Biochemist: The target is a putative Se/S carrier protein-like domain-containing protein from Clostridiaceae.

Target sequence: MDKYIVITFESVNFAMQTESVLKGKELAHQIIPTPREITLSCGLSVKTAYENIDIIKELIEDKSIRTKKMYVFEGLGSNKTFKEM

Starting minibinder: GPAEQEAQIRAIASELLATGLYTLKFKVEVEDGKDIFTMGLRDKNGAIVIGIVVDDFEEFKRVVQEFVKDKLAQ

Here is the predicted structure of the unmutated complex.
Amino acid sequence: MDKYIVITFESVNFAMQTESVLKGKELAHQIIPTPREITLSCGLSVKTAYENIDIIKELIEDKSIRTKKMYVFEGLGSNKTFKEM
Amino acid sequence: GPAEQEAQIRAIASELLATGLYTLKFKVEVEDGKDIFTMGLRDKNGAIVIGIVVDDFEEFKRVVQEFVKDKLAQ
């Protein structure tokens, strides 16, 4: 069972700033193209483990990162759900 | 067929859709010889609220029902 977070951004600059912060905190993450299901346009998103959710919320709250939306992805094989937090 | 399946999904989501706050898109795609059922629900701004991709229609209905129930409880 795969469960993870995809974070979207208003701009590439915000995505790269978020990666820098997560890298500095040694939190595993991956820059990915924003899933097409979320948007038709090309964009960058940050994928990270679901167990990082509370840390991500803290970073948003204290304005260390600026995000657009967060989605929880949950899936097995070809089946998946994703929902806005 | 797909039209009947879509009608069932829209009936399940009917209370949510009646709010006027969301639009629903449903489609069936074939992948590796089997049907893949997809639903997306978007808010007034076009932002996706939930996406569901399931390869069994009865399971797909159950997941949609659970989401609708949870969303209406908010």
């Amino acid at each position: 069972m795969d469960k993870y977070i995809v974070i979207t951004f208003e701009s590439v600059n915000f995505a790269m700033q978020t990666e820098s912060v997560l890298k500095g905190k040694e939190l595993a993450h991956q820059i990915i193209p924003t899933p097409r299901e979320i948007t038709l346009s090309c964009g960058l998103s940050v994928k990270t483990a679901y167990e990082n959710i509370d840390i991500i919320k803290e970073l948003i709250e204290d304005k260390s990162i600026r995000t657009k939306k967060m989605y929880v992805f949950e899936g097995l094989g070809s089946n998946k759900t994703f929902k806005e937090m | 067929g797909p039209a009947e399946q879509e009608a069932q999904i829209r009936a399940i989501a009917s209370e949510l859709l009646a709010t006027g706050l969301y639009t629903l898109k449903f489609k069936v795609e074939v992948e590796d010889g089997k049907d893949i059922f997809t639903m997306g629900l978007r808010d007034k701004n076009g932002a996706i609220v939930i996406g569901i991709v399931v390869d069994d229609f009865e399971e797909f209905k159950r997941v949609v029902q659970e989401f609708v129930k949870d969303k209406l409880a908010q």

Structural biologist: Every structure and every effect on binding here is a computed prediction, not a measurement.

Biochemist: Binder Lys34 only grazes target Ser78. Does p.Lys34Gln help or harm binding?

Structural biologist: Neither, really, in the prediction. Gln34 finds no lasting contact, suggesting that this position contributes little. The starting design stays.

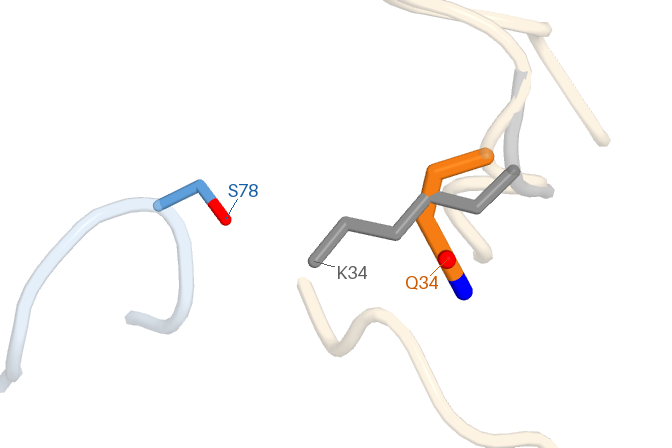
Replacement p.Lys34Gln near target Ser78, with the old side chain gray, the new one orange and target residues blue. Throughout, dashed lines are the polar contacts of just the one model drawn; the text counts only contacts that most of the models share.

Biochemist: Ala13, in the binder's first helix, has no stable target contact. Would the p.Ala13Val variant bind more weakly or more strongly?

Structural biologist: More weakly, by prediction, and no reliable bound arrangement emerges. Valine's branched side chain may suit the helix poorly.

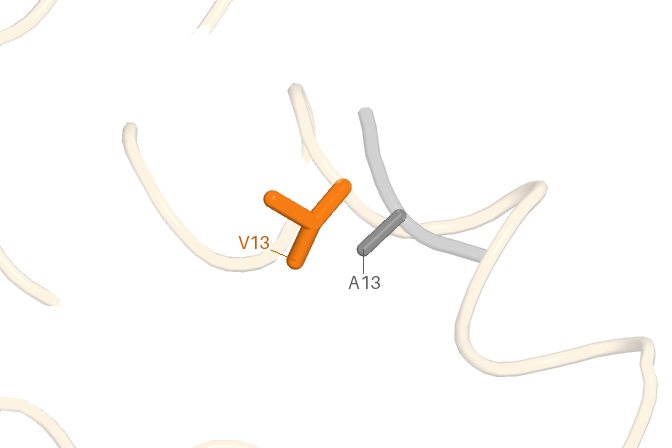
Replacement p.Ala13Val, with no target residue near enough to show.

Biochemist: Binder loop residue Asp55 hydrogen-bonds to target Ser78 and Asn79. With only p.Asp55Gln changed, how would affinity compare?

Structural biologist: Predicted affinity is lower, and the binder's placement becomes uncertain. That target loop may prefer aspartate's short, charged side chain.

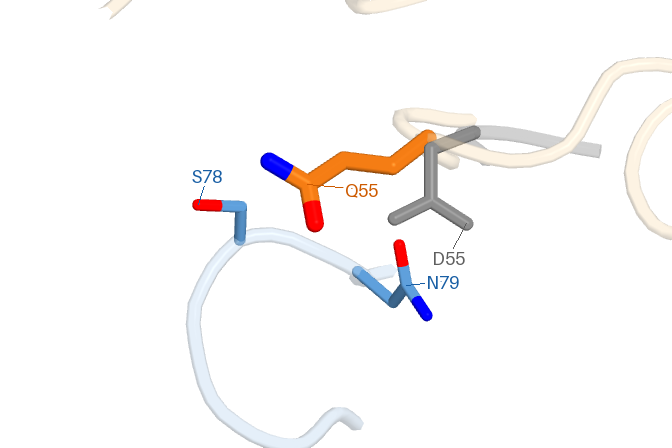
Replacement p.Asp55Gln beside target Ser78 and Asn79.

Biochemist: In the binder's third strand, Gly51 pairs backbones with target Phe82, and Val54 brushes target Asn79. What do p.Gly51Trp and p.Val54Asn do to affinity?

Structural biologist: They leave predicted affinity about where it is. Trp51 keeps the pairing and rests against target Glu37 and Phe82, while Asn54 meets target Asn79. Binder Arg42 gains a hydrogen bond to target Thr39, but binder Asp55 loses one to Asn79, so the changes may cancel.

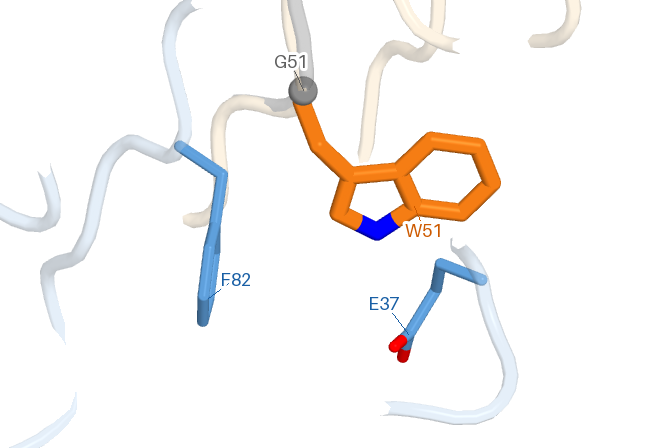
Replacement p.Gly51Trp with target Glu37 and Phe82.

Biochemist: Binder Ala47 skims target Lys69, and binder Val49 pairs backbones with target Glu84. Do p.Ala47Ile and p.Val49Met help or harm?

Structural biologist: Neither, as modelled. Ile47 leans on Lys69, apparently to little effect, and Met49 keeps the backbone bond, which needs no particular side chain. The starting design remains the best so far.

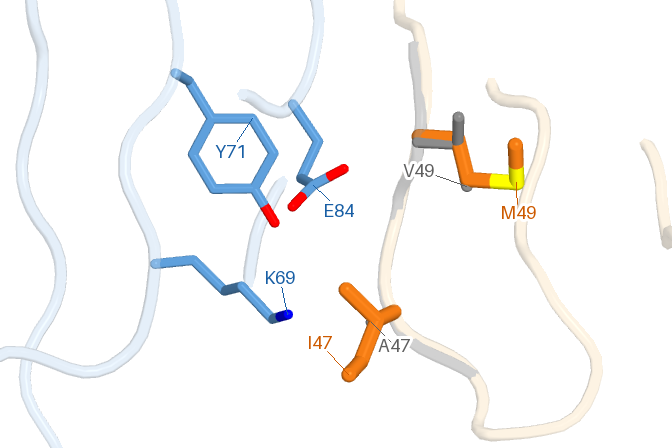
Replacements p.Ala47Ile and p.Val49Met with target Lys69, Tyr71 and Glu84.

Biochemist: Binder Val53 lies against target Lys80 and bonds to its backbone, while binder Asp55 holds target Ser78 and Asn79. Would p.Val53Glu with p.Asp55Gln weaken or strengthen binding?

Structural biologist: It is expected to weaken greatly, with no dependable complex. This is a larger setback than p.Asp55Gln alone, suggesting that glutamate substitutes poorly for the nonpolar, strand-favoring valine.

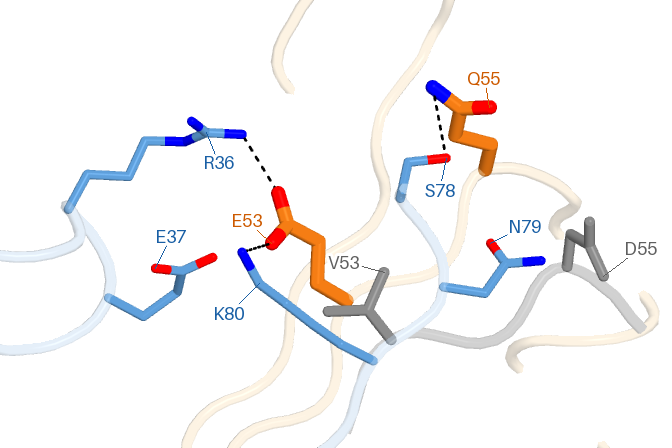
Replacements p.Val53Glu and p.Asp55Gln near target Glu37, Ser78, Asn79 and Lys80.

Biochemist: Imagine changing only p.Ala47Lys, at the binder loop position that skims target Lys69. How would affinity compare?

Structural biologist: Predicted affinity is much higher, making this the best design so far. Lys47 settles against target Glu84, plausibly helped by their opposite charges. Backbone pairing with Glu84 shifts from binder Val49 to Ile48, which gives up its packing against target Ile38 and Tyr71.

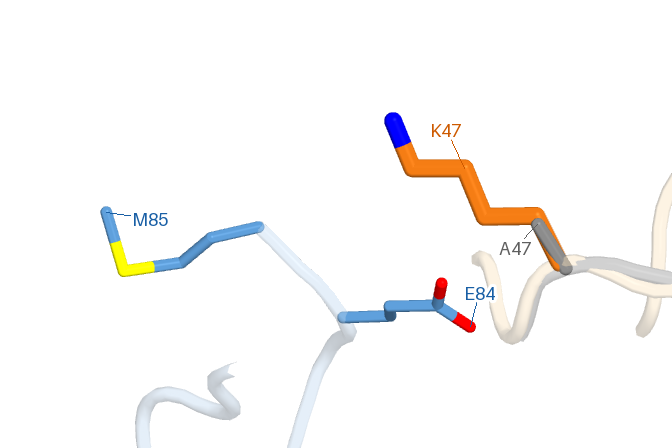
Replacement p.Ala47Lys near target Glu84 and Met85, with the old binder overlaid on the new pose.

Biochemist: With Lys47 carried forward, what do p.Val53Asp and p.Asp55His do to affinity? The original residues engage target Ser78, Asn79 and Lys80.

Structural biologist: They sharply reduce predicted affinity, leaving no convincing placement. Aspartate generally suits strands poorly, and histidine may not reproduce the loop's hydrogen bonds, but their effects cannot be separated.

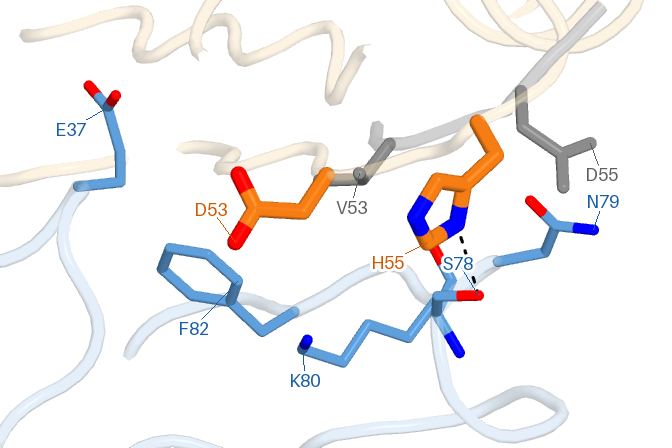
Replacements p.Val53Asp and p.Asp55His near target Ser78, Asn79 and Lys80.

Biochemist: Binder Gly51 and Val53 pair with the backbone of target Phe82 and Lys80. Do p.Gly51Leu and p.Val53Asn help or harm?

Structural biologist: They harm predicted binding severely, and the complex is uncertain. Position 51 accommodates tryptophan in an earlier variant, so I suspect the loss of valine, though that is not isolated.

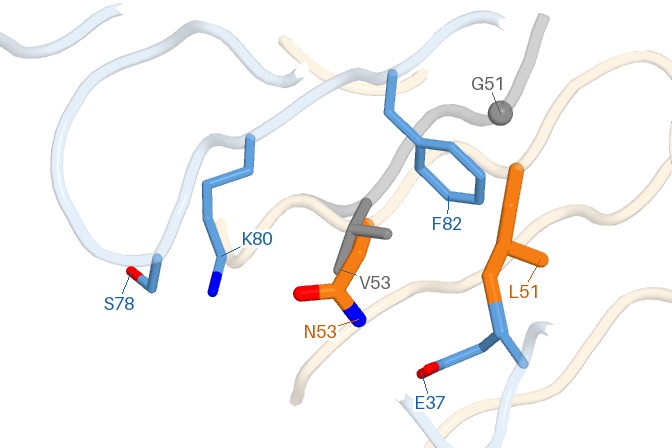
Replacements p.Gly51Leu and p.Val53Asn near target Glu37, Lys80 and Phe82.

Biochemist: Binder Lys27 just reaches target Arg36, and binder Lys47 rests on target Glu84. Would a variant with p.Lys27Trp and p.Lys47Val bind more weakly or more strongly?

Structural biologist: Far more weakly, the prediction says, with no trustworthy arrangement. Losing the positive charge beside Glu84 could explain it, although the bulky tryptophan may contribute.

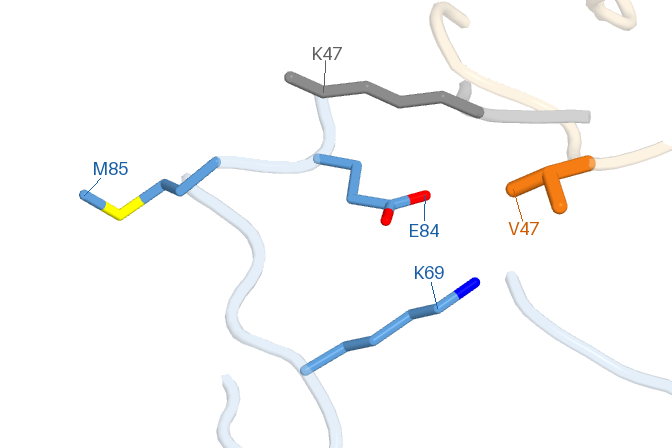
Replacement p.Lys47Val overlaid on the earlier pose, near target Lys69, Glu84 and Met85.

Biochemist: Binder Val54 brushes target Asn79, while Val63, in the binder's second helix, has no regular target contact. How would affinity compare with p.Val54Asn and p.Val63Leu?

Structural biologist: Computed affinity is higher, and both are kept. Asn54 hydrogen-bonds to Asn79 as binder Asp55 loses that bond, and both pair backbones with target Ser78. Binder Ile36 and Val53 also close against Ser78. Leu63 makes no persistent contact, yet Asn54 cannot take sole credit, since it brings no net gain alongside p.Gly51Trp.

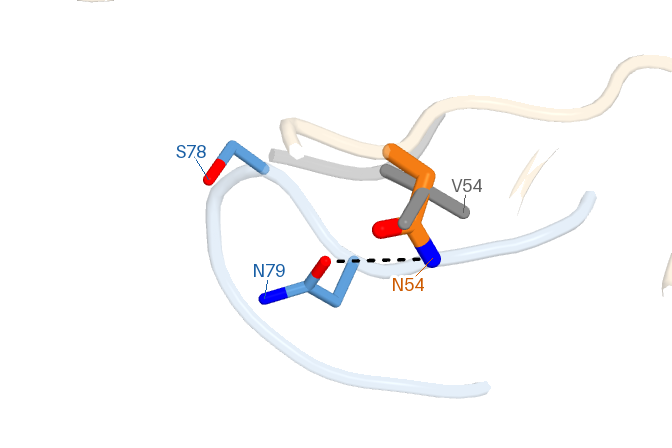
Replacement p.Val54Asn with target Ser78 and Asn79.

Biochemist: Glu31, in the binder's first strand, has no consistent target partner. What does p.Glu31Asp do to affinity?

Structural biologist: It leaves predicted affinity essentially alone and is not kept. Asp31 retains the charge and also lacks a partner, so probably little changes.

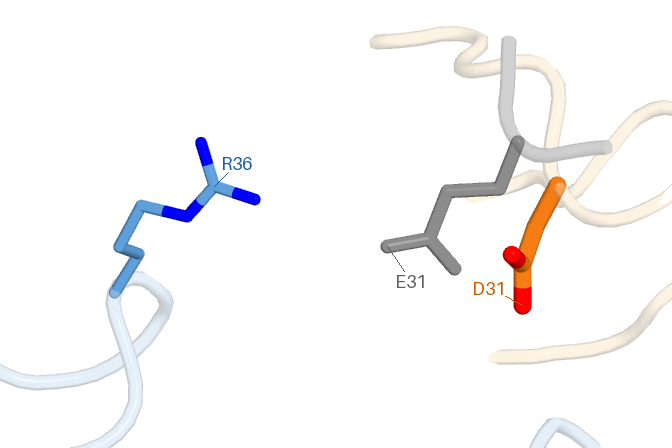
Replacement p.Glu31Asp with target Arg36.

Biochemist: Binder strand residues Arg42 and Val49 now lightly touch target Ile38 and Lys83, respectively. Do p.Arg42Gln and p.Val49Arg help or harm?

Structural biologist: They do great harm to modelled binding, and the binder cannot be placed reliably. Such faint contacts do not explain that, though arginine near Lys83 might be repelled.

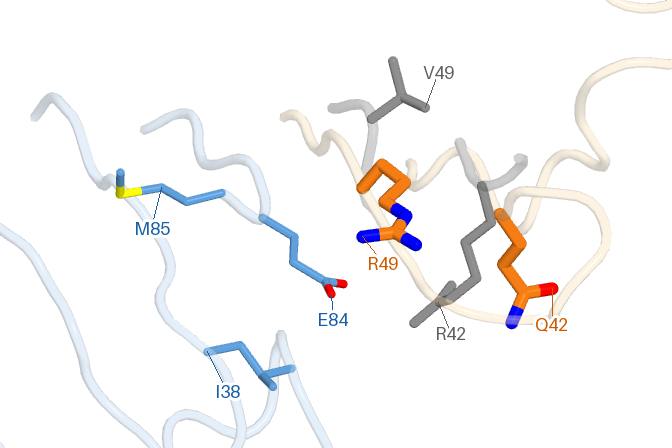
Replacements p.Arg42Gln and p.Val49Arg overlaid on the earlier pose, near target Ile38, Glu84 and Met85.

Biochemist: Neither Ala7 in the binder's first helix nor Gly40 in its second strand steadily contacts the target. Would p.Ala7Lys with p.Gly40Ile weaken or strengthen binding?

Structural biologist: It is predicted to strengthen, and this becomes the best design so far. Ile40 lies against target Glu37 and Phe82, probably filling space that glycine leaves empty. Lys7 has no lasting contact, but an indirect contribution remains possible.

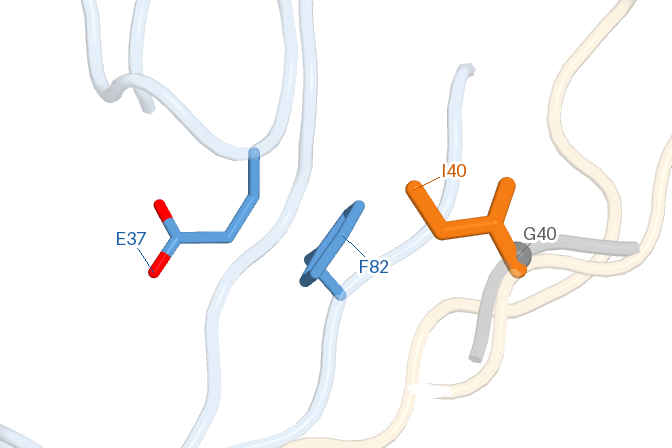
Replacement p.Gly40Ile with target Glu37 and Phe82.

Biochemist: Binder Ile48 sits against target Phe82 and bonds to Glu84, and binder Val53 against target Ser78 and Lys80. How would affinity compare with p.Ile48Lys and p.Val53Thr?

Structural biologist: Expected affinity is much lower. Both keep their backbone bonds, and Lys48 hydrogen-bonds to target Tyr71, but their packing against Phe82 and Lys80 disappears. Binder Asn54 also loses its bond to target Asn79. Backbone pairing seems to need nonpolar support.

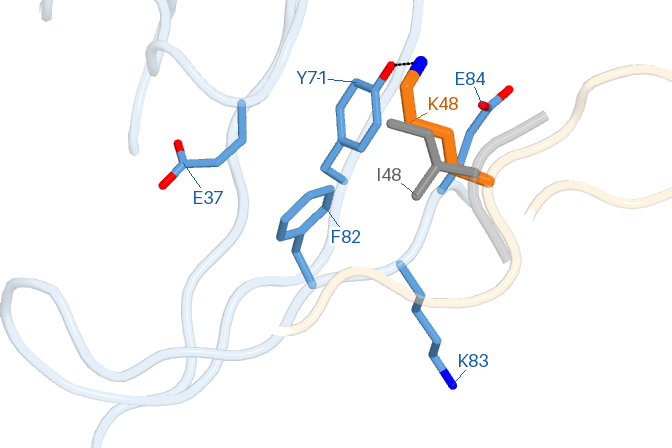
Replacement p.Ile48Lys near target Tyr71, Phe82 and Glu84.

Biochemist: Binder Ile40 contacts target Glu37 and Phe82. What does p.Ile40Pro do to affinity?

Structural biologist: It reduces predicted affinity. Pro40 scarcely reaches Phe82, although binder Val53 now meets that ring. This supports a role for isoleucine's packing, but proline, lacking a backbone amide hydrogen, may also disturb the strand.

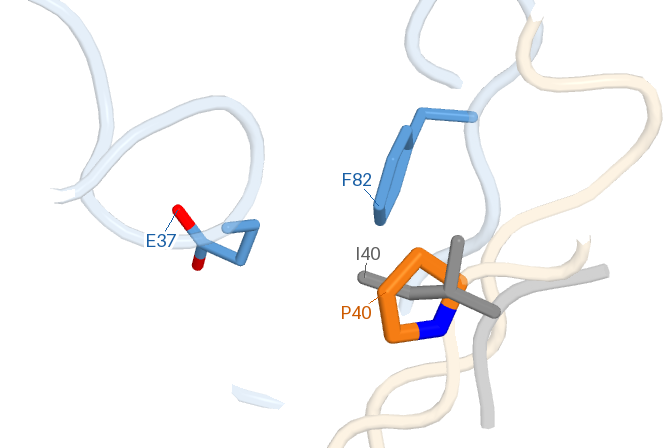
Replacement p.Ile40Pro with target Glu37 and Phe82.

Biochemist: Ile50 and Ile52, in the binder's third strand, make glancing contacts around target Thr81 and Phe82. Do p.Ile50Leu and p.Ile52Ser help or harm?

Structural biologist: They harm predicted binding. Their own contacts stay faint, but target Ser78 loses packing from binder Ile36 and Val53, and its backbone bond with binder Asn54. The isoleucines may help hold the strand in position.

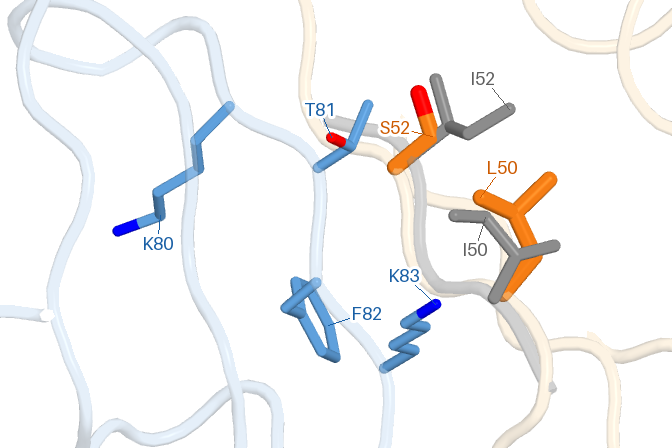
Replacements p.Ile50Leu and p.Ile52Ser along target Lys80, Thr81, Phe82 and Lys83.

Biochemist: Binder Lys47 rests on target Glu84. Would the p.Lys47Tyr variant bind more weakly or more strongly than the best design so far?

Structural biologist: Much more weakly, as computed. Tyr47 lies instead against target Leu40, Lys68 and Lys69. Binder Ile48 loses its bonds to Glu84, and binder Asp43 brings a like charge close to that glutamate. Lysine therefore seems to anchor this loop.

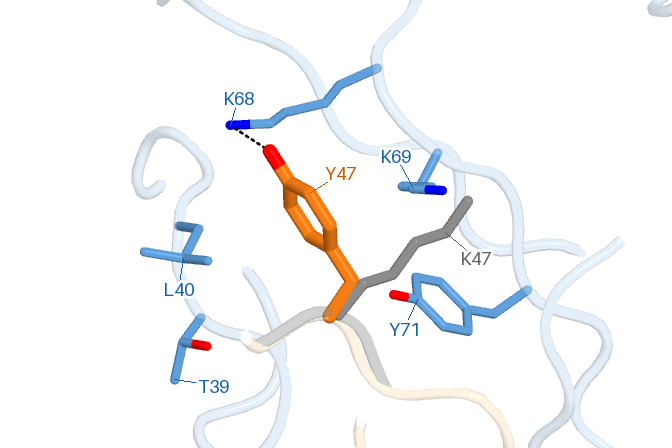
Replacement p.Lys47Tyr near target Leu40, Lys68 and Lys69, with the old binder overlaid on the new pose.

Biochemist: Which design ranks best overall?

Structural biologist: The one carrying p.Ala7Lys, p.Gly40Ile, p.Ala47Lys, p.Val54Asn and p.Val63Leu. Its interface is confidently modelled, and its predicted binding is far better than the starting design's.

Its sequence: GPAEQEKQIRAIASELLATGLYTLKFKVEVEDGKDIFTMILRDKNGKIVIGIVNDDFEEFKRLVQEFVKDKLAQ

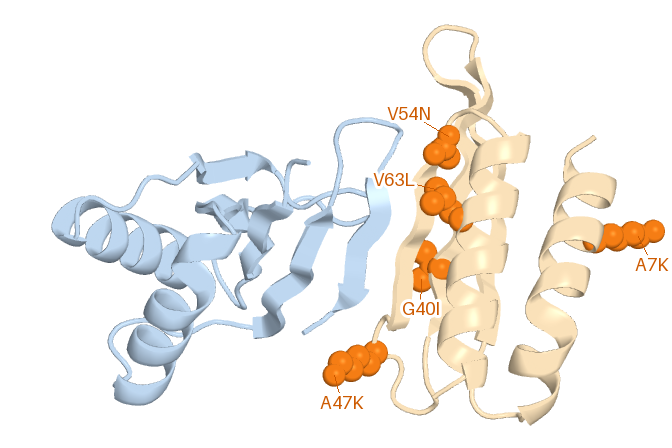
The final complex, with the target pale blue, the binder pale orange and side chains differing from the start as orange spheres.

Biochemist: What does this target want from a binder?

Structural biologist: The predictions favor backbone pairing along target Ser78, Lys80, Phe82 and Glu84, supplied by binder Ile48, Gly51 and residues 53 to 55. The clearest side-chain preference is lysine at binder position 47, beside target Glu84. They also favor branched nonpolar residues at binder positions 40, 48 and 53, covering target Glu37, Phe82 and Lys80, and short hydrogen-bonding ones, Asn54 and Asp55, facing target Ser78 and Asn79. The evidence for 48, 53 and 54 comes only from paired replacements.

In the binder, the predictions argue against proline at 40, tyrosine at 47, glutamine at 55 and probably polar residues at 48 or 53. They also favor preserving Ala13 and the Ile50 and Ile52 pair, which may support the fold despite making little or no target contact.